# A Nanobody Against the Helical Face of KhpA

The surface covered by this binder lies mostly on the helices of KhpA, an RNA-binding protein from an Acidobacteriota bacterium. It combines aliphatic side chains with threonines and a few arginines. The binder is a nanobody (VHH) of 112 residues. Every structure and binding outcome described here was computed, and none was measured.

Target sequence: MSRSRDVVEVIAQTLADRADNVTVAERDGGDVTHIELSTAGHDLGRMIGRQGRTAAAIRTLAELAESDERRVSVDIVDTP

Starting nanobody: EVQLVESGGGLVQAGGSLRLSCVASGIIFDDDVLAWYRQPPGNERDWVATIFLIVTVYADSVKGRFTVSRDNAKNTLYLQMNSLEPEDTATYYCWDLDDDIWGQGTLVTVSS

Residues are numbered sequentially along each chain, without an antibody numbering scheme. In the starting model, nanobody CDR2 (including positions 50 to 57) covered target residues Val7, Val10, Ile11, Thr14, Leu15, Ala57, Leu61, Leu64 and Ala65. Val33 of CDR1 met target Ala57, framework Trp47 met target Leu64, and CDR3 (including positions 97 to 100) reached target Arg53 and Thr60.

Each mutant was built from, and compared with, the best design so far, called the incumbent. Substitutions always refer to the nanobody.

## L97Y

Leu97 in CDR3, which only grazed target Thr60, became tyrosine. The mutant was far inferior by the score. It could not be placed confidently on KhpA, perhaps because a rigid aromatic ring needed more room than this spot offered.

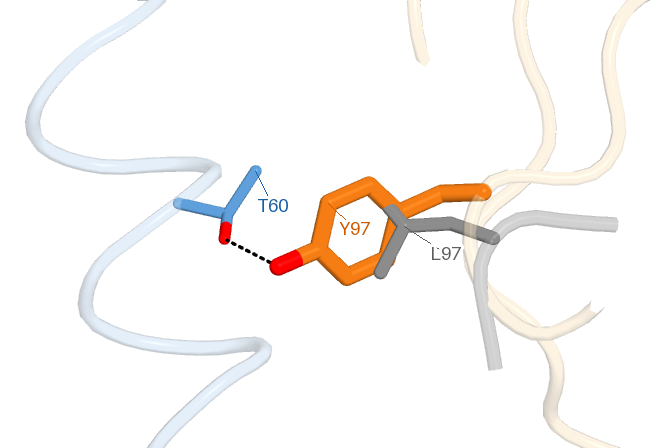
L97Y beside target Thr60, with the old side chain in gray, the new one in orange and the target in blue. These views use one predicted model apiece and draw its polar contacts as dashes; the description keeps to bonds found in a majority of the models.

## F52I, L53V and I54M

Three CDR2 neighbors changed together: Phe52 had rested on target Ile11, Ala57 and Leu61, Leu53 on Thr14 and Leu15, and Ile54 on Val10. Predicted affinity fell sharply, and no reliable complex emerged. All the replacements were hydrophobic, which suggests that shape mattered as well as greasiness.

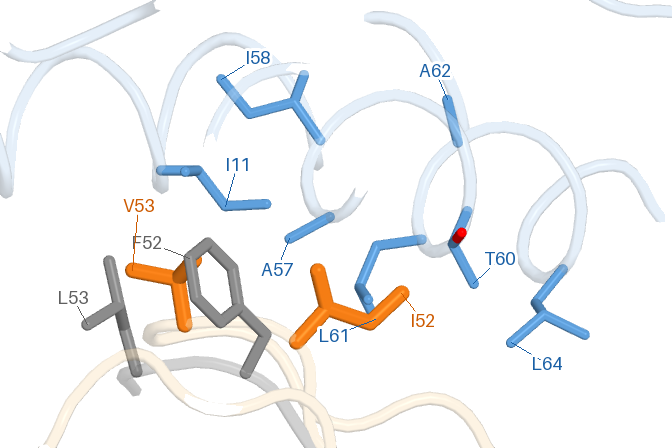
F52I and L53V laid onto the earlier pose, near target Ile11, Ala57 and Leu61.

## T50L, F52V and D99P

Thr50 in CDR2 had contacted target Leu61 and Leu64, Phe52 the Ile11, Ala57 and Leu61 patch, and Asp99 in CDR3 nothing consistently. By the score, this combination was greatly inferior. Its binding mode was uncertain. Losing the ring, crowding position 50 or stiffening CDR3 with proline could each have contributed.

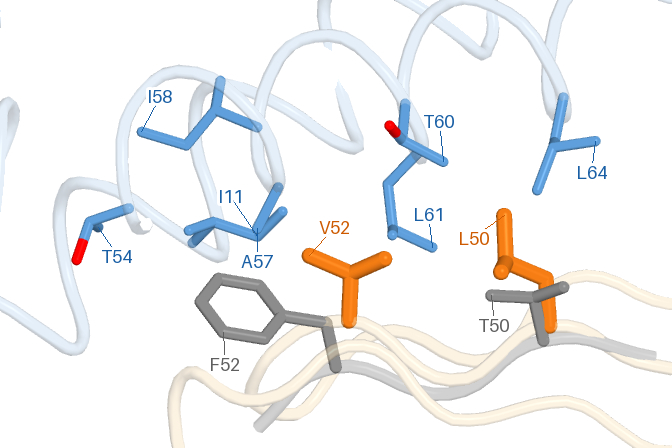
F52V and T50L laid onto the earlier pose, near target Ile11, Ala57, Leu61 and Leu64.

## V33T, D98A and D99F

Val33 had lain against target Ala57 and Asp98 against target Arg53, while Asp99 had no regular partner. Predicted affinity fell. Thr33 merely brushed Ala57 and Leu61, and neither Ala98 nor Phe99 engaged the target, although nanobody Val55 gained contact with Leu61. A hydroxyl may have suited the nonpolar site at 33 poorly, but that change was not tested alone.

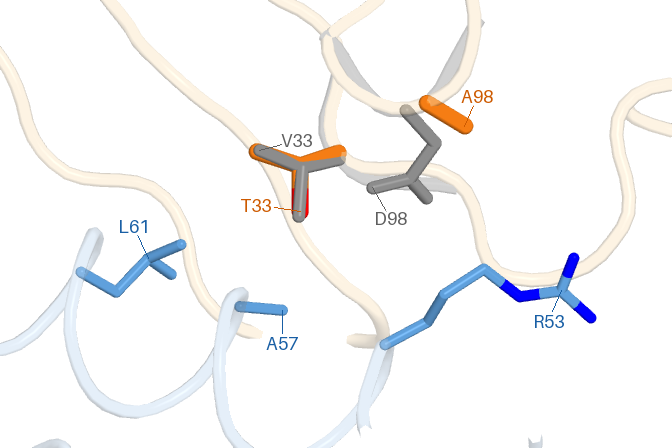
V33T and D98A with target Arg53, Ala57 and Leu61.

## V55A

Val55 in CDR2, which spanned target Val7, Val10 and Ile11, was trimmed to alanine. Predicted affinity rose, and this mutant became the incumbent. Ala55 kept only the Ile11 contact, so added packing at this position did not explain the gain. A smaller side chain may have let the loop settle differently.

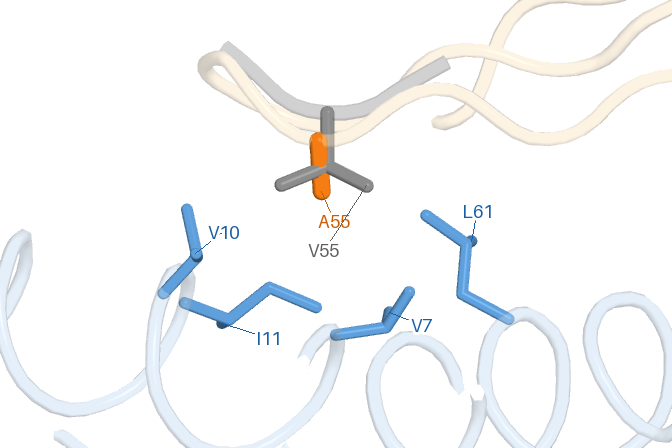
V55A with target Val7, Val10, Ile11 and Leu61.

## F52H and A55W

In the incumbent, Phe52 touched target Ile11, Thr54, Ala57 and Leu61, and Ala55 touched Ile11. The double mutant proved far inferior by the score and had no dependable docking position. Histidine brought polar atoms to a largely nonpolar patch, and tryptophan may have been too bulky for position 55.

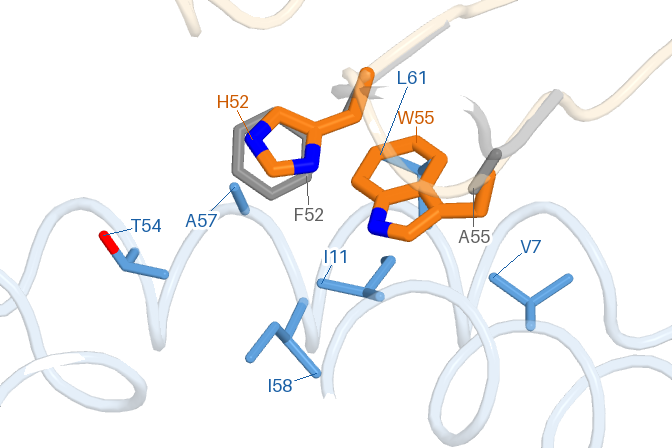
F52H and A55W laid onto the earlier pose, near target Val7, Ile11, Ala57 and Leu61.

## L97Q and D98N

Leu97 and Asp98, in only faint contact with target Thr60 and Arg53 respectively, both became amides. The pair was superior by the score and was carried forward with Ala55. Gln97 still just skimmed Thr60, and Asn98 had no steady partner. These contacts did not explain the gain, though glutamine may tolerate a partly exposed position better than leucine.

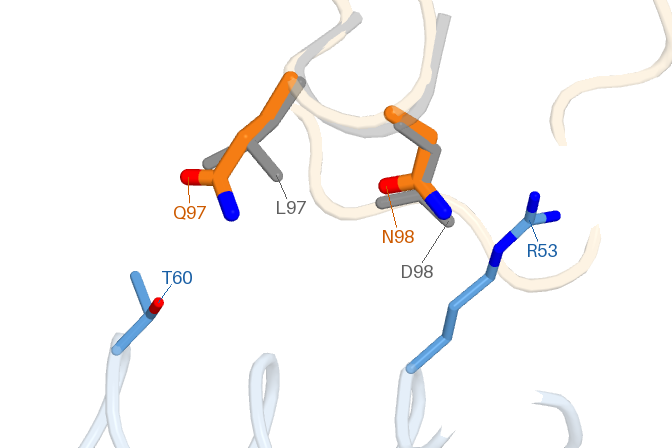
L97Q and D98N with target Arg53 and Thr60.

## V57L

Val57 in CDR2 sat against target Leu61, Leu64 and Ala65. Lengthening it to leucine brought a large fall in predicted affinity. Leu57 kept the same partners and nanobody Gln97 moved closer to Thr60, but Phe52 lost target Thr54. In this background, the extra bulk may have shifted the binder unfavorably.

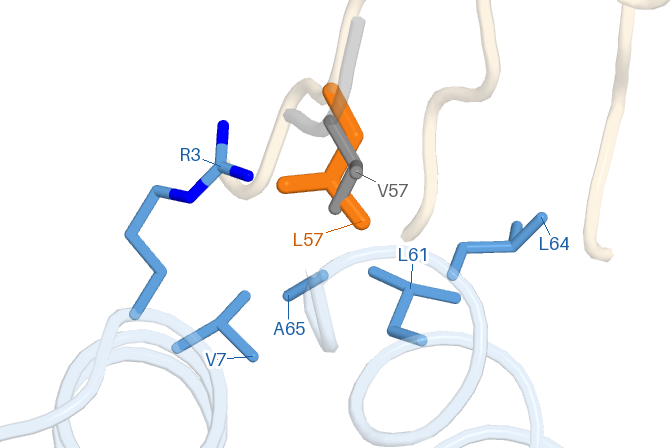
V57L with target Val7, Leu61, Leu64 and Ala65.

## L53I

Leu53, which lay on target Thr14 and Leu15, was exchanged for its isomer. Predicted affinity dropped steeply, and the model no longer located the binder with confidence. Isoleucine branches nearer the backbone, so the loop or its pocket probably depended on leucine's particular shape.

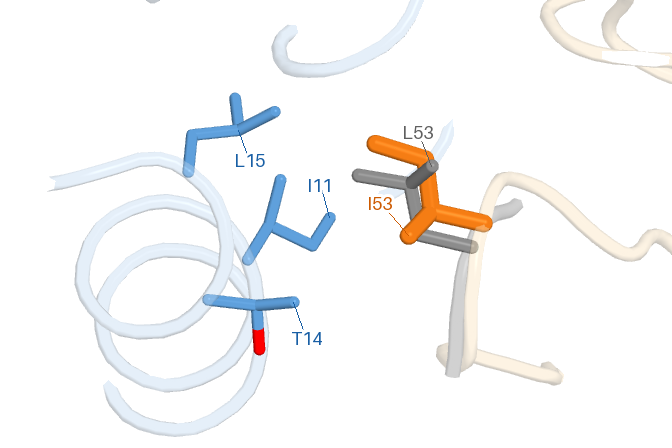
L53I with target Ile11, Thr14 and Leu15.

## D99N

Asp99 had no lasting contact with KhpA, and asparagine removed its charge. The score was essentially unchanged, so the incumbent stayed. Asn99 also remained clear of the target, consistent with a position whose charge mattered little.

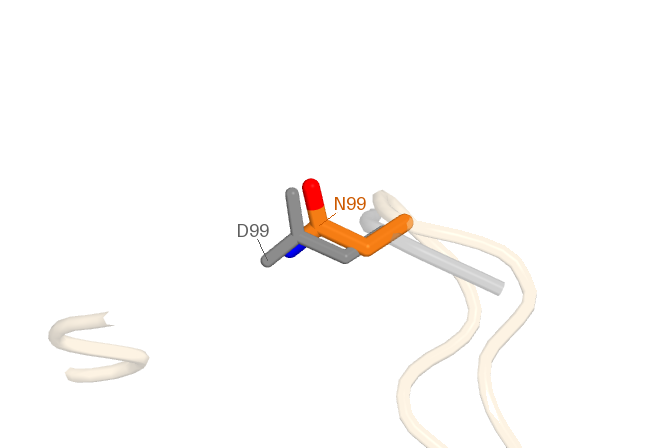
D99N, with no target residue close enough to be drawn.

## A55V, V57L and D100G

Ala55 had touched target Ile11, Val57 had touched Leu61, Leu64 and Ala65, and Asp100 in CDR3 had no stable partner. Together the substitutions raised predicted affinity, and all three entered the incumbent.

Val55 now met target Val10 and Leu61, Leu57 kept the partners of Val57, and Gly100 made no steady contact. Nanobody Gln97 packed against Thr60 and hydrogen-bonded to it and to the Ala56 backbone, while Asn98 reached Arg53. Phe52 lost target Thr54, and Leu53 lost Thr14.

V57L alone had fared badly, and A55V reversed an earlier gain, so their effects evidently depended on context. Glycine may have freed CDR3 to approach, or positions 55 and 57 may have fitted better as a pair. No substitution could be credited individually.

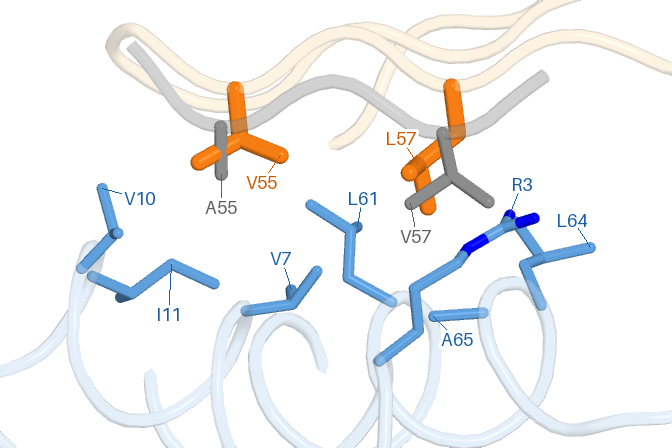
A55V and V57L with target Val10, Ile11, Leu61, Leu64 and Ala65.

## F52M and L53Y

Phe52 covered target Ile11, Ala57 and Leu61, and Leu53 now touched only Leu15. This mutant was inferior by a wide margin in the score, with no trustworthy pose. Flexible methionine may have been a poor stand-in for a flat ring, and tyrosine may have overfilled position 53.

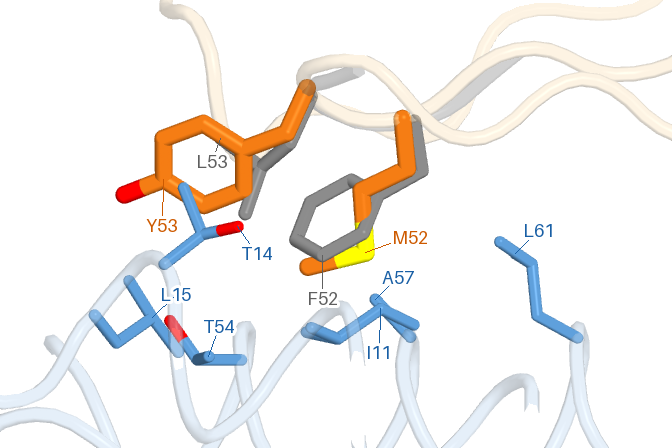
F52M and L53Y with target Ile11, Thr14, Leu15, Ala57 and Leu61.

## F52N, I54A and L57Q

Phe52 had contacted target Ile11, Ala57 and Leu61, Ile54 had contacted Val10, and Leu57 had contacted Leu61, Leu64 and Ala65. Predicted affinity fell a long way. No convincing complex was found, plausibly because two amides and an alanine removed much of the hydrophobic face of CDR2.

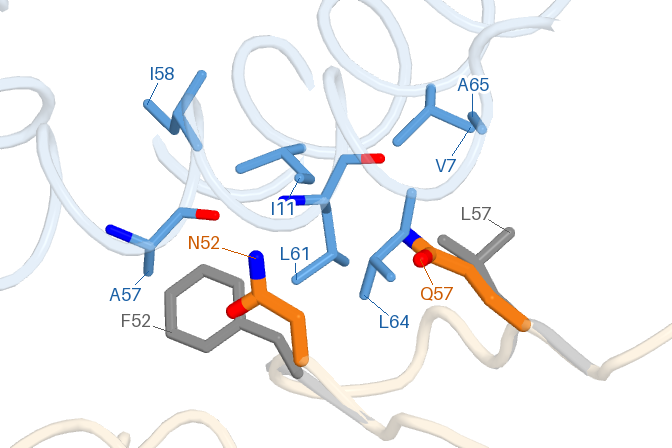
F52N and L57Q laid onto the earlier pose, near target Ile11, Ala57, Leu61 and Leu64.

## F52L and N98E

Phe52 sat on target Ile11, Ala57 and Leu61, and Asn98 leaned on target Arg53. The score placed the mutant far below the incumbent.

Leu52 kept the ring's partners, Glu98 formed salt bridges with target Arg50 and Arg53, and nanobody Asp31 hydrogen-bonded to Thr54. However, Val55 traded Leu61 for Ile11, and Gln97 lost its bond to the Ala56 backbone. Salt bridges at a protein surface often yield little once desolvation is paid for, and these apparently did not offset the other changes.

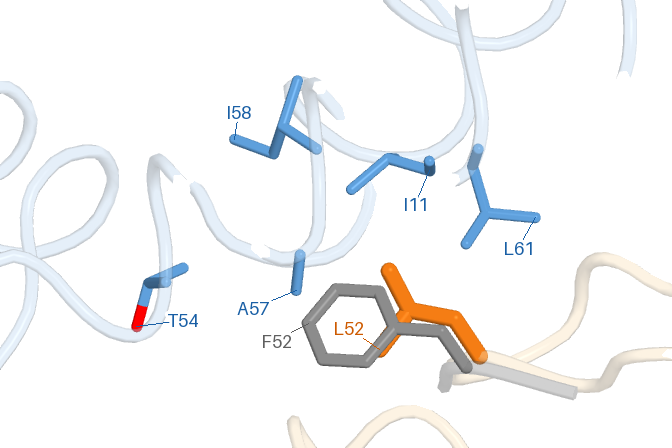
F52L with target Ile11, Thr54, Ala57, Ile58 and Leu61.

## D31T, T50A and F52L

Asp31 in CDR1 had lightly brushed target Arg50, Arg53 and Thr54, Thr50 had touched Leu64, and Phe52 had occupied its usual patch. Predicted affinity declined.

Thr31 settled against target Thr54, Leu52 again kept the ring's partners, and Ala50 scarcely reached Leu61 and Leu64. Nanobody Val33, Leu53 and Val55 picked up Thr60, Thr14 and Val7 respectively, but Gln97 lost its hydrogen bonds to Ala56 and Thr60. That loss, or looser packing from the smaller side chains, may have outweighed the gains.

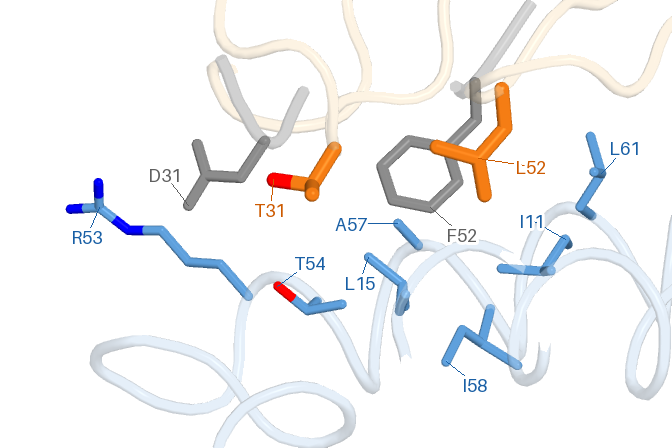
F52L and D31T with target Ile11, Arg53, Thr54, Ala57 and Leu61.

## T50D, L53M and N98G

Thr50, Leu53 and Asn98 had contacted target Leu64, Leu15 and Arg53 respectively. The result was much inferior by the score, and the binder's placement became uncertain. Burying aspartate beside a leucine would be costly, although the other substitutions may have shared the blame.

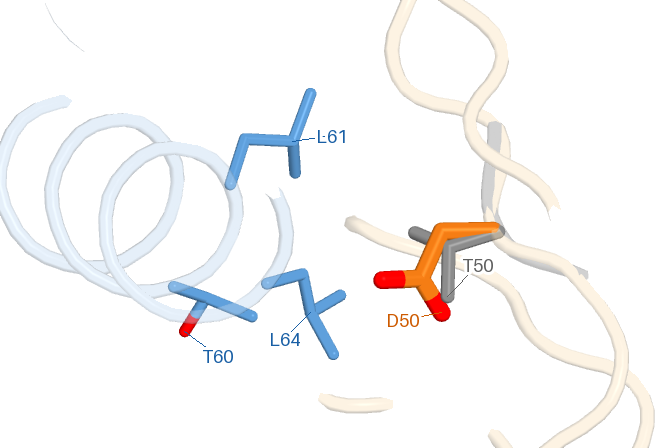
T50D laid onto the earlier pose, near target Thr60, Leu61 and Leu64.

## Q97V and N98Y

Gln97 hydrogen-bonded to target Thr60 and the Ala56 backbone, while Asn98 rested against Arg53. Replacing both lowered predicted affinity greatly. Tyr98 lay along Arg53 and bonded to its backbone, but Val97 hardly reached Thr60. Valine's side chain cannot form hydrogen bonds, a likely contributor to the loss.

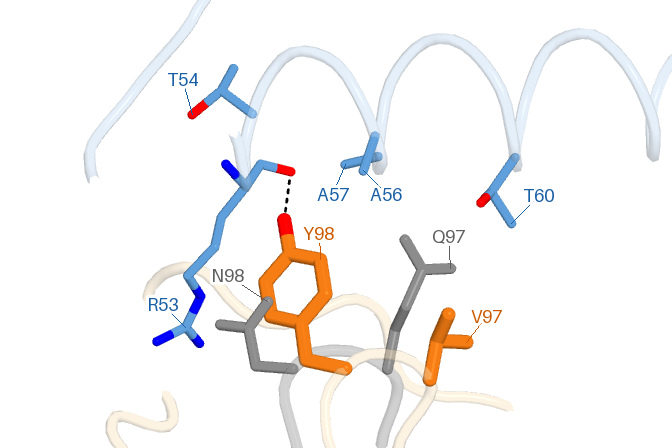
Q97V and N98Y with target Arg53, Ala56 and Thr60.

## I54V

Ile54, in contact with target Val10, was shortened by one carbon. Predicted affinity stayed about level, and the incumbent was retained. Val54 only grazed Val10 and Thr14, suggesting that close packing here contributed little.

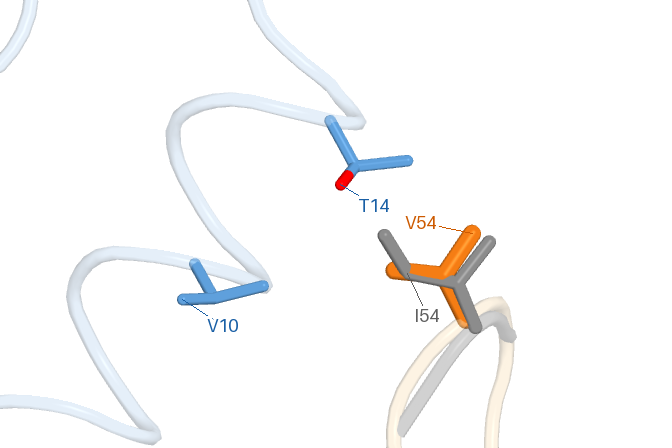
I54V with target Val10 and Thr14.

## L53F

Leu53, against target Leu15, became phenylalanine. By the score, the mutant was inferior. Phe53 still reached Leu15, but nanobody Ile54 and Val55 both lost Val10, and Gln97 lost its bond to Ala56. The ring probably nudged the binder out of position, again pointing to a site that favored leucine's shape.

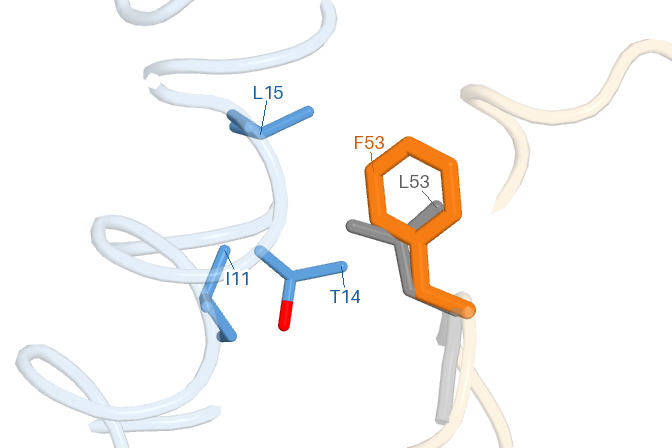
L53F with target Ile11, Thr14 and Leu15.

## The resulting design

The best design overall came from the A55V, V57L and D100G mutant. It differed from the start by V57L, L97Q, D98N and D100G, since position 55 had returned to valine. It was far superior to the start by the score, and its interface was predicted with confidence.

Final nanobody: EVQLVESGGGLVQAGGSLRLSCVASGIIFDDDVLAWYRQPPGNERDWVATIFLIVTLYADSVKGRFTVSRDNAKNTLYLQMNSLEPEDTATYYCWDQNDGIWGQGTLVTVSS

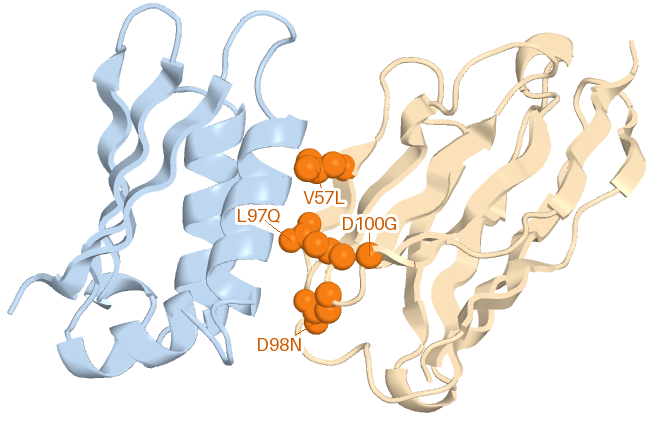
The final complex, with KhpA in pale blue, the nanobody in pale orange and side chains that differ from the start as orange spheres.

## What KhpA wants from a binder

The predictions favored a closely fitted hydrophobic CDR2. Phe52 belonged over target Ile11, Ala57 and Leu61: every mutant lacking it fared worse, though all carried other substitutions. Leu53, against target Leu15, had the most direct support, since both isoleucine and phenylalanine were inferior as single changes.

Position 54 accepted isoleucine or valine. Positions 55 and 57 favored aliphatic residues chosen in context: alanine with valine, or valine with leucine alongside Gly100. Nanobody Val33, Trp47 and Thr50 completed the cover over target Ala57, Leu61 and Leu64.

In CDR3, the models favored neutral polar residues, with Gln97 bonding to target Ala56 and Thr60, and Asn98 beside Arg53. Position 99 took aspartate or asparagine about equally well.

The predictions argued against tyrosine at 97 and, from combined substitutions only, against tryptophan at 55 or added polarity on the hydrophobic face. New bonds to the target's arginines did not rescue mutants that disturbed Phe52 or Gln97.